# Designing a minibinder for a Pisolithus lipid transfer protein

The target is a phosphatidylglycerol/phosphatidylinositol transfer protein from the fungus Pisolithus, or possibly one domain of it.

Target sequence: MYFVKTLFYLATLLGFALAQSMEILAPPAGTTLTPGNNFTVQLQMSNFPENIDVVAVVIGLQHCLGTQCDPPTEVMGSILYQGPFTPPVGQLTANYSVAVPSSFSSGTAQLGVINFFMVGAGYMPVVQYLNETVTVC

The binder, a helical protein of 68 residues, starts as: SEEEINKEVYEQLEKIFKEGSKTGESLADILEKFKEFLEKFADKSKRAAELLEKVLELIRILRKSQNQ

A model of the two together, with the target as the first chain:
């Protein structure tokens, strides 16, 4: 049933494209970060059928209790960045050099992103929450 | 009209965020100022009401993070 499997795969890919507004491209999930060191967070906005105006981006690092991490819908932990979305002109990808706080506890952490943006001429407000797990040592 | 209100709300958003960024205000403080503006229009525009809901949510999250 190669054709049925192919159709399912194509439908899954289309769903991802239609649902995407911002993605974390770097660092990869599971990356090891070190207190006091800078690292790069790379964020990419997708092209949407309507105009997108990003109002603010927040990047946070939350220490997790074991495998339990509070979601960015509740708390961001240490705020590493809060400000505009700043891709180079003509691009959709912005890079942020941020630091792990020197006092940050070792162990599992959540890298969280809040993307506050508006859609179209009607200024429809949307808040997108992203996260991934990293390790601090 | 609701369309005119939405445009004015957006223009005020840009103004408040631009000025707050220049003065080094926290995002939570900037959002508090915008919240006060939005409260005037929340019963007159569905978009203003939706925006106020999102702003309140963000203020809560940011204040909790700053208070740790």
């Amino acid at each position: 049933m190669y054709f049925v499997k192919t159709l399912f795969y194509l439908a899954t890919l289309l769903g991802f494209a239609l649902a995407q507004s911002m993605e974390i491209l770097a660092p990869p999930a599971g990356t090891t970060l070190t207190p006091g060191n800078n690292f790069t967070v790379q964020l990419q906005m997708s092209n949407f059928p309507e105009n997108i105006d990003v109002v603010a981006v927040v990047i946070g690092l939350q220490h997790c209790l074991g495998t339990q991490c509070d979601p960015p819908t509740e708390v961001m932990g240490s705020i590493l960045y809060q400000g505009p979305f700043t891709p180079p002109v003509g691009q959709l990808t912005a890079n942020y050099s941020v630091a792990v706080p020197s006092s940050f506890s070792s162990g599992t952490a959540q890298l969280g992103v809040i993307n506050f943006f508006m859609v179209g001429a009607g200024y429809m407000p949307v808040v997108q929450y992203l996260n991934e797990t990293v390790t601090v040592c | 009209s609701e369309e005119e209100i939405n445009k004015e709300v957006y223009e005020q958003l840009e103004k408040i965020f631009k000025e707050g960024s220049k003065t080094g205000e926290s995002l939570a403080d900037i959002l508090e100022k915008f919240k006060e503006f939005l409260e005037k229009f929340a019963d007159k525009s569905k978009r203003a009401a939706e925006l106020l809901e999102k702003v309140l949510e963000l203020i809560r999250i940011l204040r909790k993070s700053q208070n740790q």

The site is a largely hydrophobic surface of target strands, including Val55, Val58, Ile114, Phe116, Met118 and Val127, bordered by a loop from Pro72 to Gly77. All structures and binding outcomes here are computed, and none has been measured. Each mutant is made from and compared with the template, the best design so far.

## Helix 3 and the loop after it

The binder's Glu50 only grazes the target's Pro125. Would E50Q hurt its grip?

Prediction: No, binding should hold steady. Gln50 rests against Pro125, and the negative charge seems dispensable. The template stays.

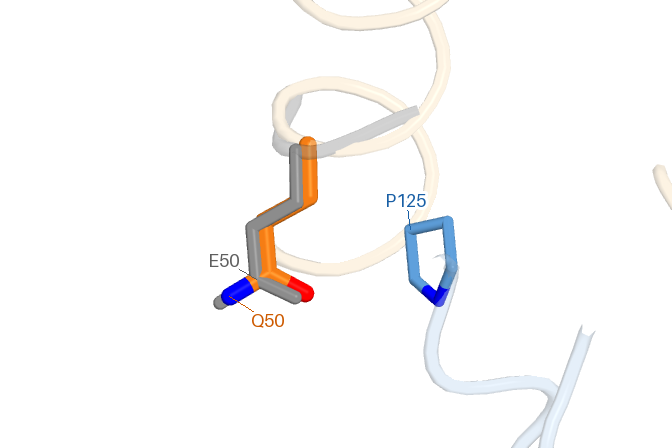
E50Q beside the target's Pro125, with the old side chain gray, the new one orange and target residues blue. Throughout, dashed lines are the polar contacts of just the one model drawn; a bond that most other predictions lack is treated as absent in the text.

The binder's Leu51 lies against the target's Phe116, Met118 and Pro125. Would you expect L51I to loosen its hold?

Prediction: No, the hold is about the same. Ile51 loses Phe116, but the binder's Val55 picks it up, which may compensate. Leucine is retained.

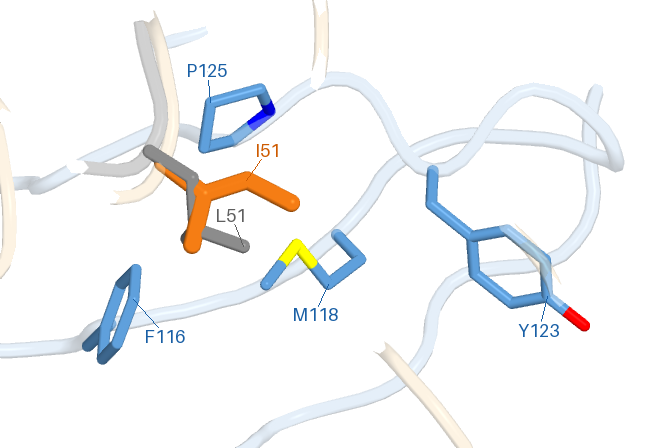
L51I with the target's Phe116, Met118, Tyr123 and Pro125.

Is it true that E50K, reversing the charge beside the target's Pro125, would leave binding unaffected?

Prediction: No, binding would drop sharply, and no reliable pose emerges. Since neutral glutamine is tolerated, the added positive charge may be responsible, perhaps by repelling the binder's own Arg47 and Lys54.

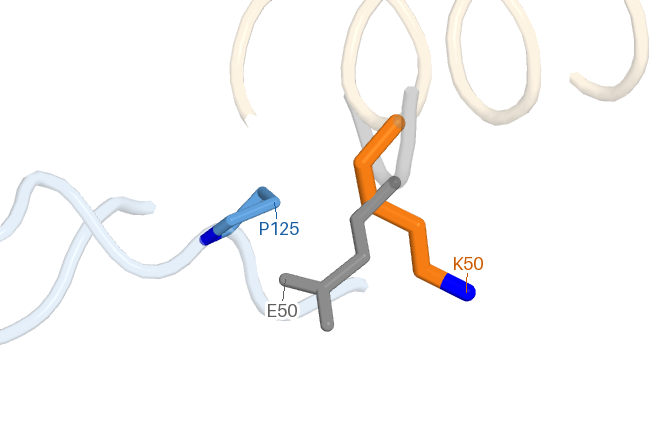
E50K beside the target's Pro125.

The binder's Ser65 hydrogen-bonds to the backbone of the target's Met76 and touches Met76 and Ile79. Would S65V hurt the grip?

Prediction: Yes, it would weaken binding. Val65 makes no lasting contact, though the binder's Gln66 gains some. The missing hydroxyl probably matters, since valine's side chain cannot hydrogen-bond.

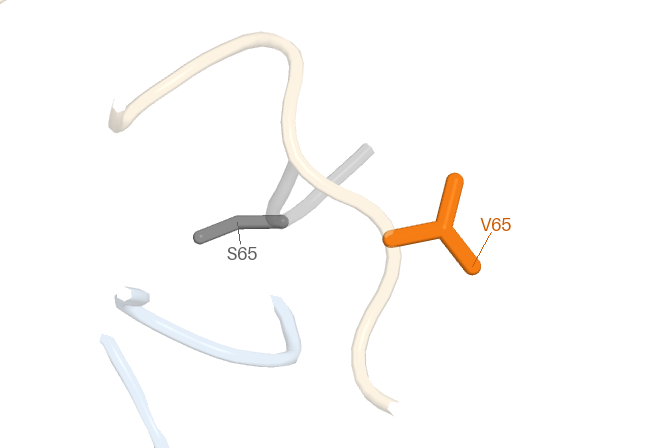
S65V, with the old binder laid onto the new pose and no target residue close enough to draw.

The binder's Glu57 hydrogen-bonds to the target's Tyr129. Would you expect E57W to loosen the hold?

Prediction: Yes, it loosens greatly. Trp57 meets the target's Thr73, Ile114, Val127 and Tyr129, but the hydrogen bond goes, as do contacts from the binder's Leu27, Leu58 and Ile61. The large ring likely displaces its neighbours.

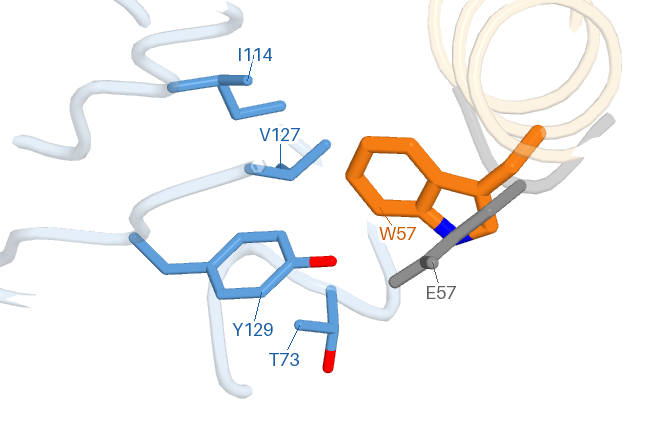
E57W with the target's Thr73, Ile114, Val127 and Tyr129.

The binder's Ile61 nestles against the target's Thr73, Glu74, Val75 and Tyr129. Is it true that I61A would leave binding unaffected?

Prediction: No, binding would fall steeply. Of these partners Ala61 keeps only Thr73, while gaining a backbone hydrogen bond with the target's Met76. A methyl group is probably too small to fill the space.

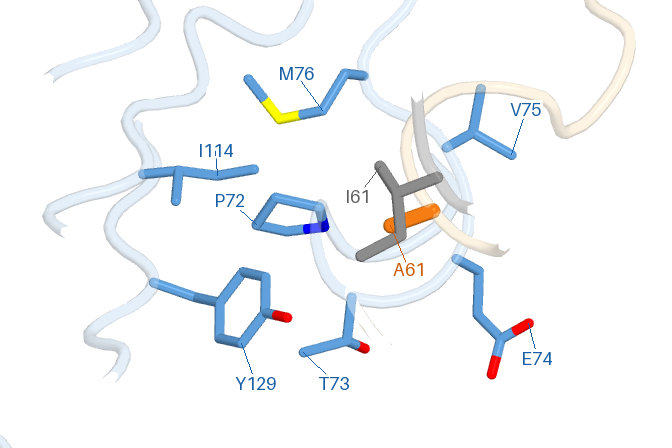
I61A with the target's Pro72 to Met76, Ile114 and Tyr129.

The binder's Arg60 just brushes the target's Thr73 and Glu74. Would R60K hurt the grip?

Prediction: No, binding should stay much the same. Lys60 keeps the charge and makes no persistent contact, suggesting a peripheral position. The template is unchanged.

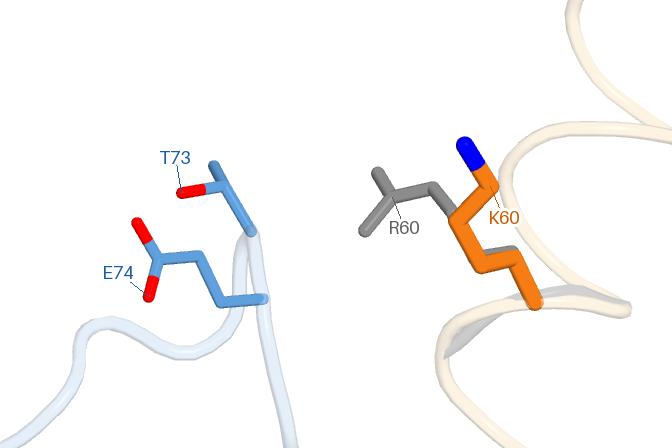
R60K near the target's Thr73 and Glu74.

## Where helices 2 and 3 face the target

The binder's Leu31, in helix 2, scarcely reaches the target's Phe116. Would you expect L31F to loosen the hold?

Prediction: Yes, by a wide margin. Phe31 does reach Phe116, but the binder's Tyr10 loses its hydrogen bond to the target's Asp53, and its Leu13 leaves the target's Val55 and Met118. The added bulk appears to shift helix 1.

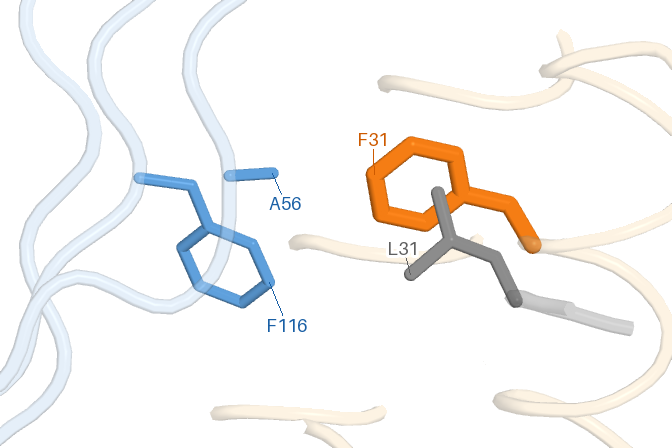
L31F with the target's Ala56 and Phe116.

The binder's Leu62 sits against the target's Val58. Is it true that L62W would leave binding unaffected?

Prediction: No, binding would drop heavily. Trp62 touches the target's Ile79 instead, and the binder's Tyr10 and Leu13 suffer the same losses as with L31F. The ring may be too large to let the binder settle.

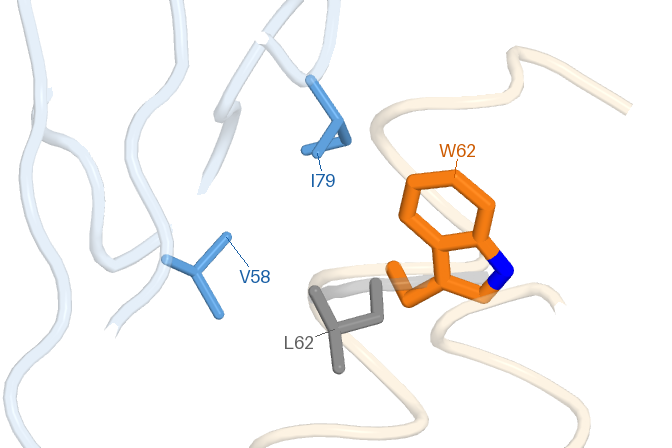
L62W with the target's Val58 and Ile79.

The binder's Lys54 leans on the target's Val127. Would K54A hurt the grip?

Prediction: Yes, it would weaken binding. Ala54 touches the target's Phe116 instead, while the binder's Glu57 loses its hydrogen bond and its Leu51 and Leu58 each lose a contact. Lysine's long hydrocarbon stem may help seat this helix.

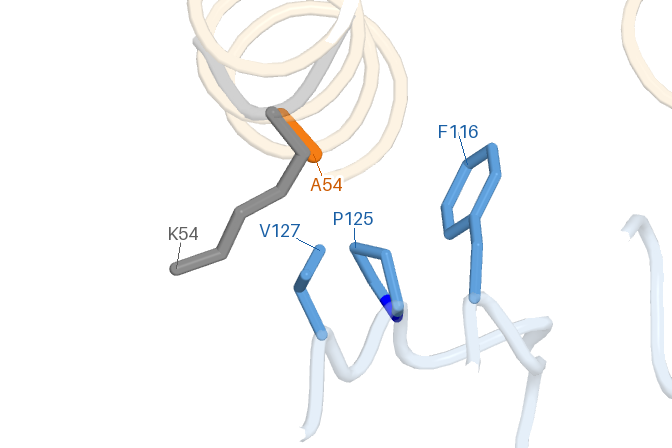
K54A with the target's Phe116, Pro125 and Val127.

Would you expect I61L, reshaping the binder side chain that meets the target's Thr73 to Val75 and Tyr129, to loosen the hold?

Prediction: Yes, it loosens severely. Leu61 trades Thr73 and Tyr129 for the target's Met76 and Ile114, and the binder's Glu57 loses its hydrogen bond. With alanine also disfavored, both size and branching seem important here.

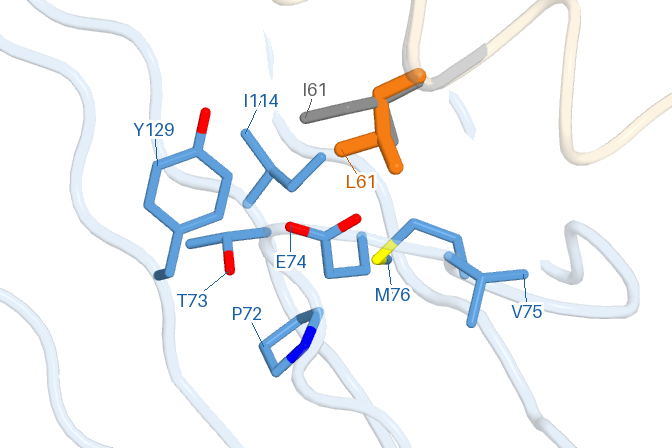
I61L with the target's Pro72 to Met76, Ile114 and Tyr129.

Is it true that L62F, replacing the binder's leucine beside the target's Val58, would leave binding unaffected?

Prediction: No, binding would drop, though less than with tryptophan. Phe62 keeps Val58 and adds the target's Met76 and Ile114, but the binder's Tyr10, Leu13 and Leu27 each lose an interaction. The local gain apparently costs fit elsewhere.

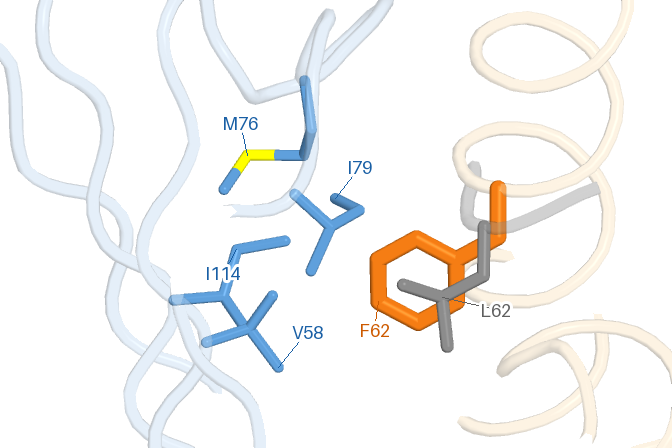
L62F with the target's Val58, Met76, Ile79 and Ile114.

Would L62I, an isomer of that same leucine against the target's Val58, hurt the grip?

Prediction: Yes, it would weaken binding. Ile62 loses Val58 and only skims the target's Ile79 and Gln82. Taken with the two aromatic mutants, this suggests that leucine's shape matters as well as its size.

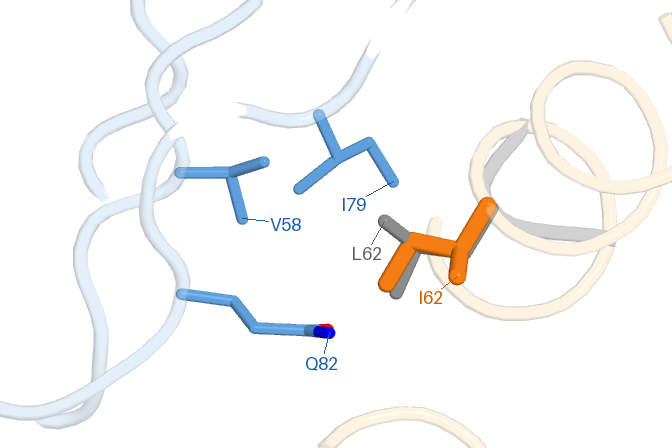
L62I with the target's Val58, Ile79 and Gln82.

## Helix 1 and helix 3

The binder's Thr23, in helix 1, has no regular contact with the target. Would you expect T23K to loosen the hold?

Prediction: No, it tightens it, and this mutant becomes the template. Lys23 has no regular contact either, so the interface does not explain the gain. Lysine may simply suit the helix better than threonine.

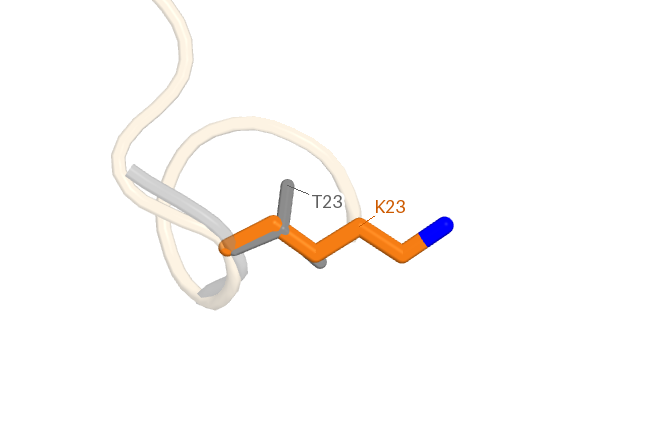
T23K, with no target residue close enough to draw.

The binder's Ser21 also lacks a stable target contact. Is it true that adding S21F would leave binding unaffected?

Prediction: No, binding would rise. Phe21 lies against the target's Ala56, Gly83 and Pro84, whose small or nonpolar side chains plausibly offer an open surface for a flat ring. S21F/T23K becomes the template.

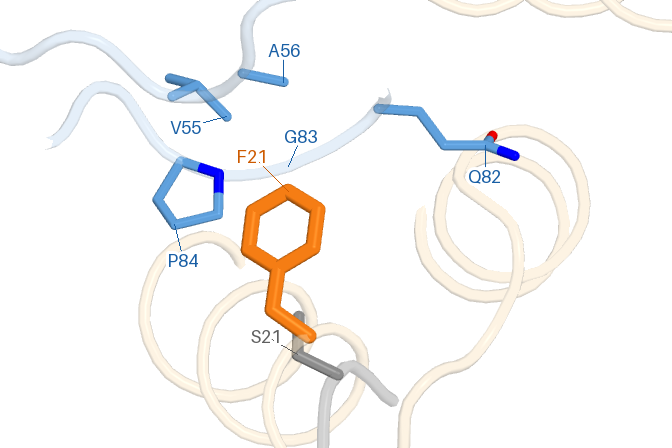
S21F with the target's Val55, Ala56, Gln82, Gly83 and Pro84.

In this template the binder's Leu51 still meets the target's Phe116, Met118 and Pro125. Would L51I hurt the grip here?

Prediction: No, binding should again hold steady. Ile51 gives up Phe116 but keeps Met118 and Pro125, which appears sufficient. The substitution is not carried forward.

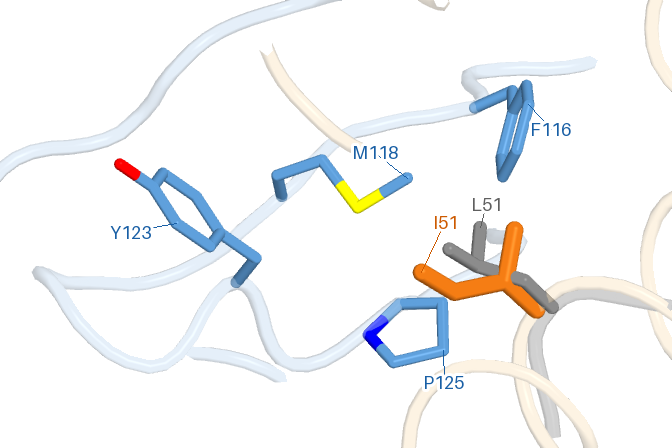
L51I in the S21F/T23K template, with the target's Phe116, Met118, Tyr123 and Pro125.

## What this target wants

The best design overall is S21F/T23K, predicted to bind far better than the start, with a confidently modelled interface.

Final sequence: SEEEINKEVYEQLEKIFKEGFKKGESLADILEKFKEFLEKFADKSKRAAELLEKVLELIRILRKSQNQ

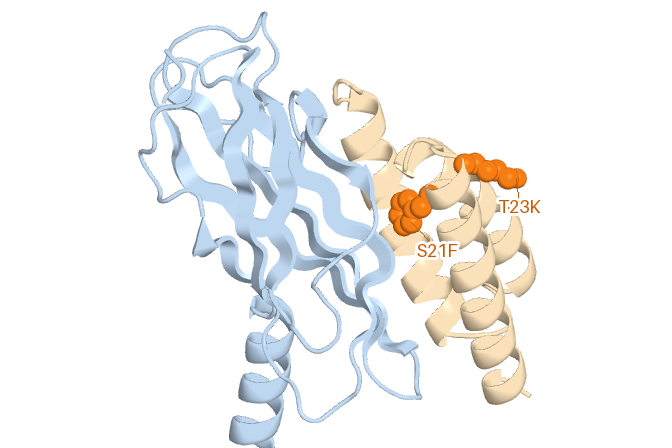
The final complex, with the target pale blue, the binder pale orange and the substituted side chains as orange spheres.

The predictions favor a closely fitted aliphatic face on the binder's helix 3: isoleucine at 61 against the target's loop, leucine at 62 on Val58, and leucine or isoleucine at 51. Around it they favor Lys54 along the target's Val127, and hydrogen bonds from Glu57 to Tyr129 and from Ser65 to the Met76 backbone. The binder's Tyr10, Leu13, Phe17, Leu27, Arg47 and Leu58 also carry the modelled interface, though none is varied here.

The predicted gains lie near the end of helix 1, with phenylalanine at 21 covering unused target surface and lysine at 23 helping for unclear reasons. The predictions argue against lysine at 50, against shrinking or reshaping Ile61 or reshaping Leu62, and against aromatic rings at 31, 57 or 62, where new contacts come with the loss of existing ones.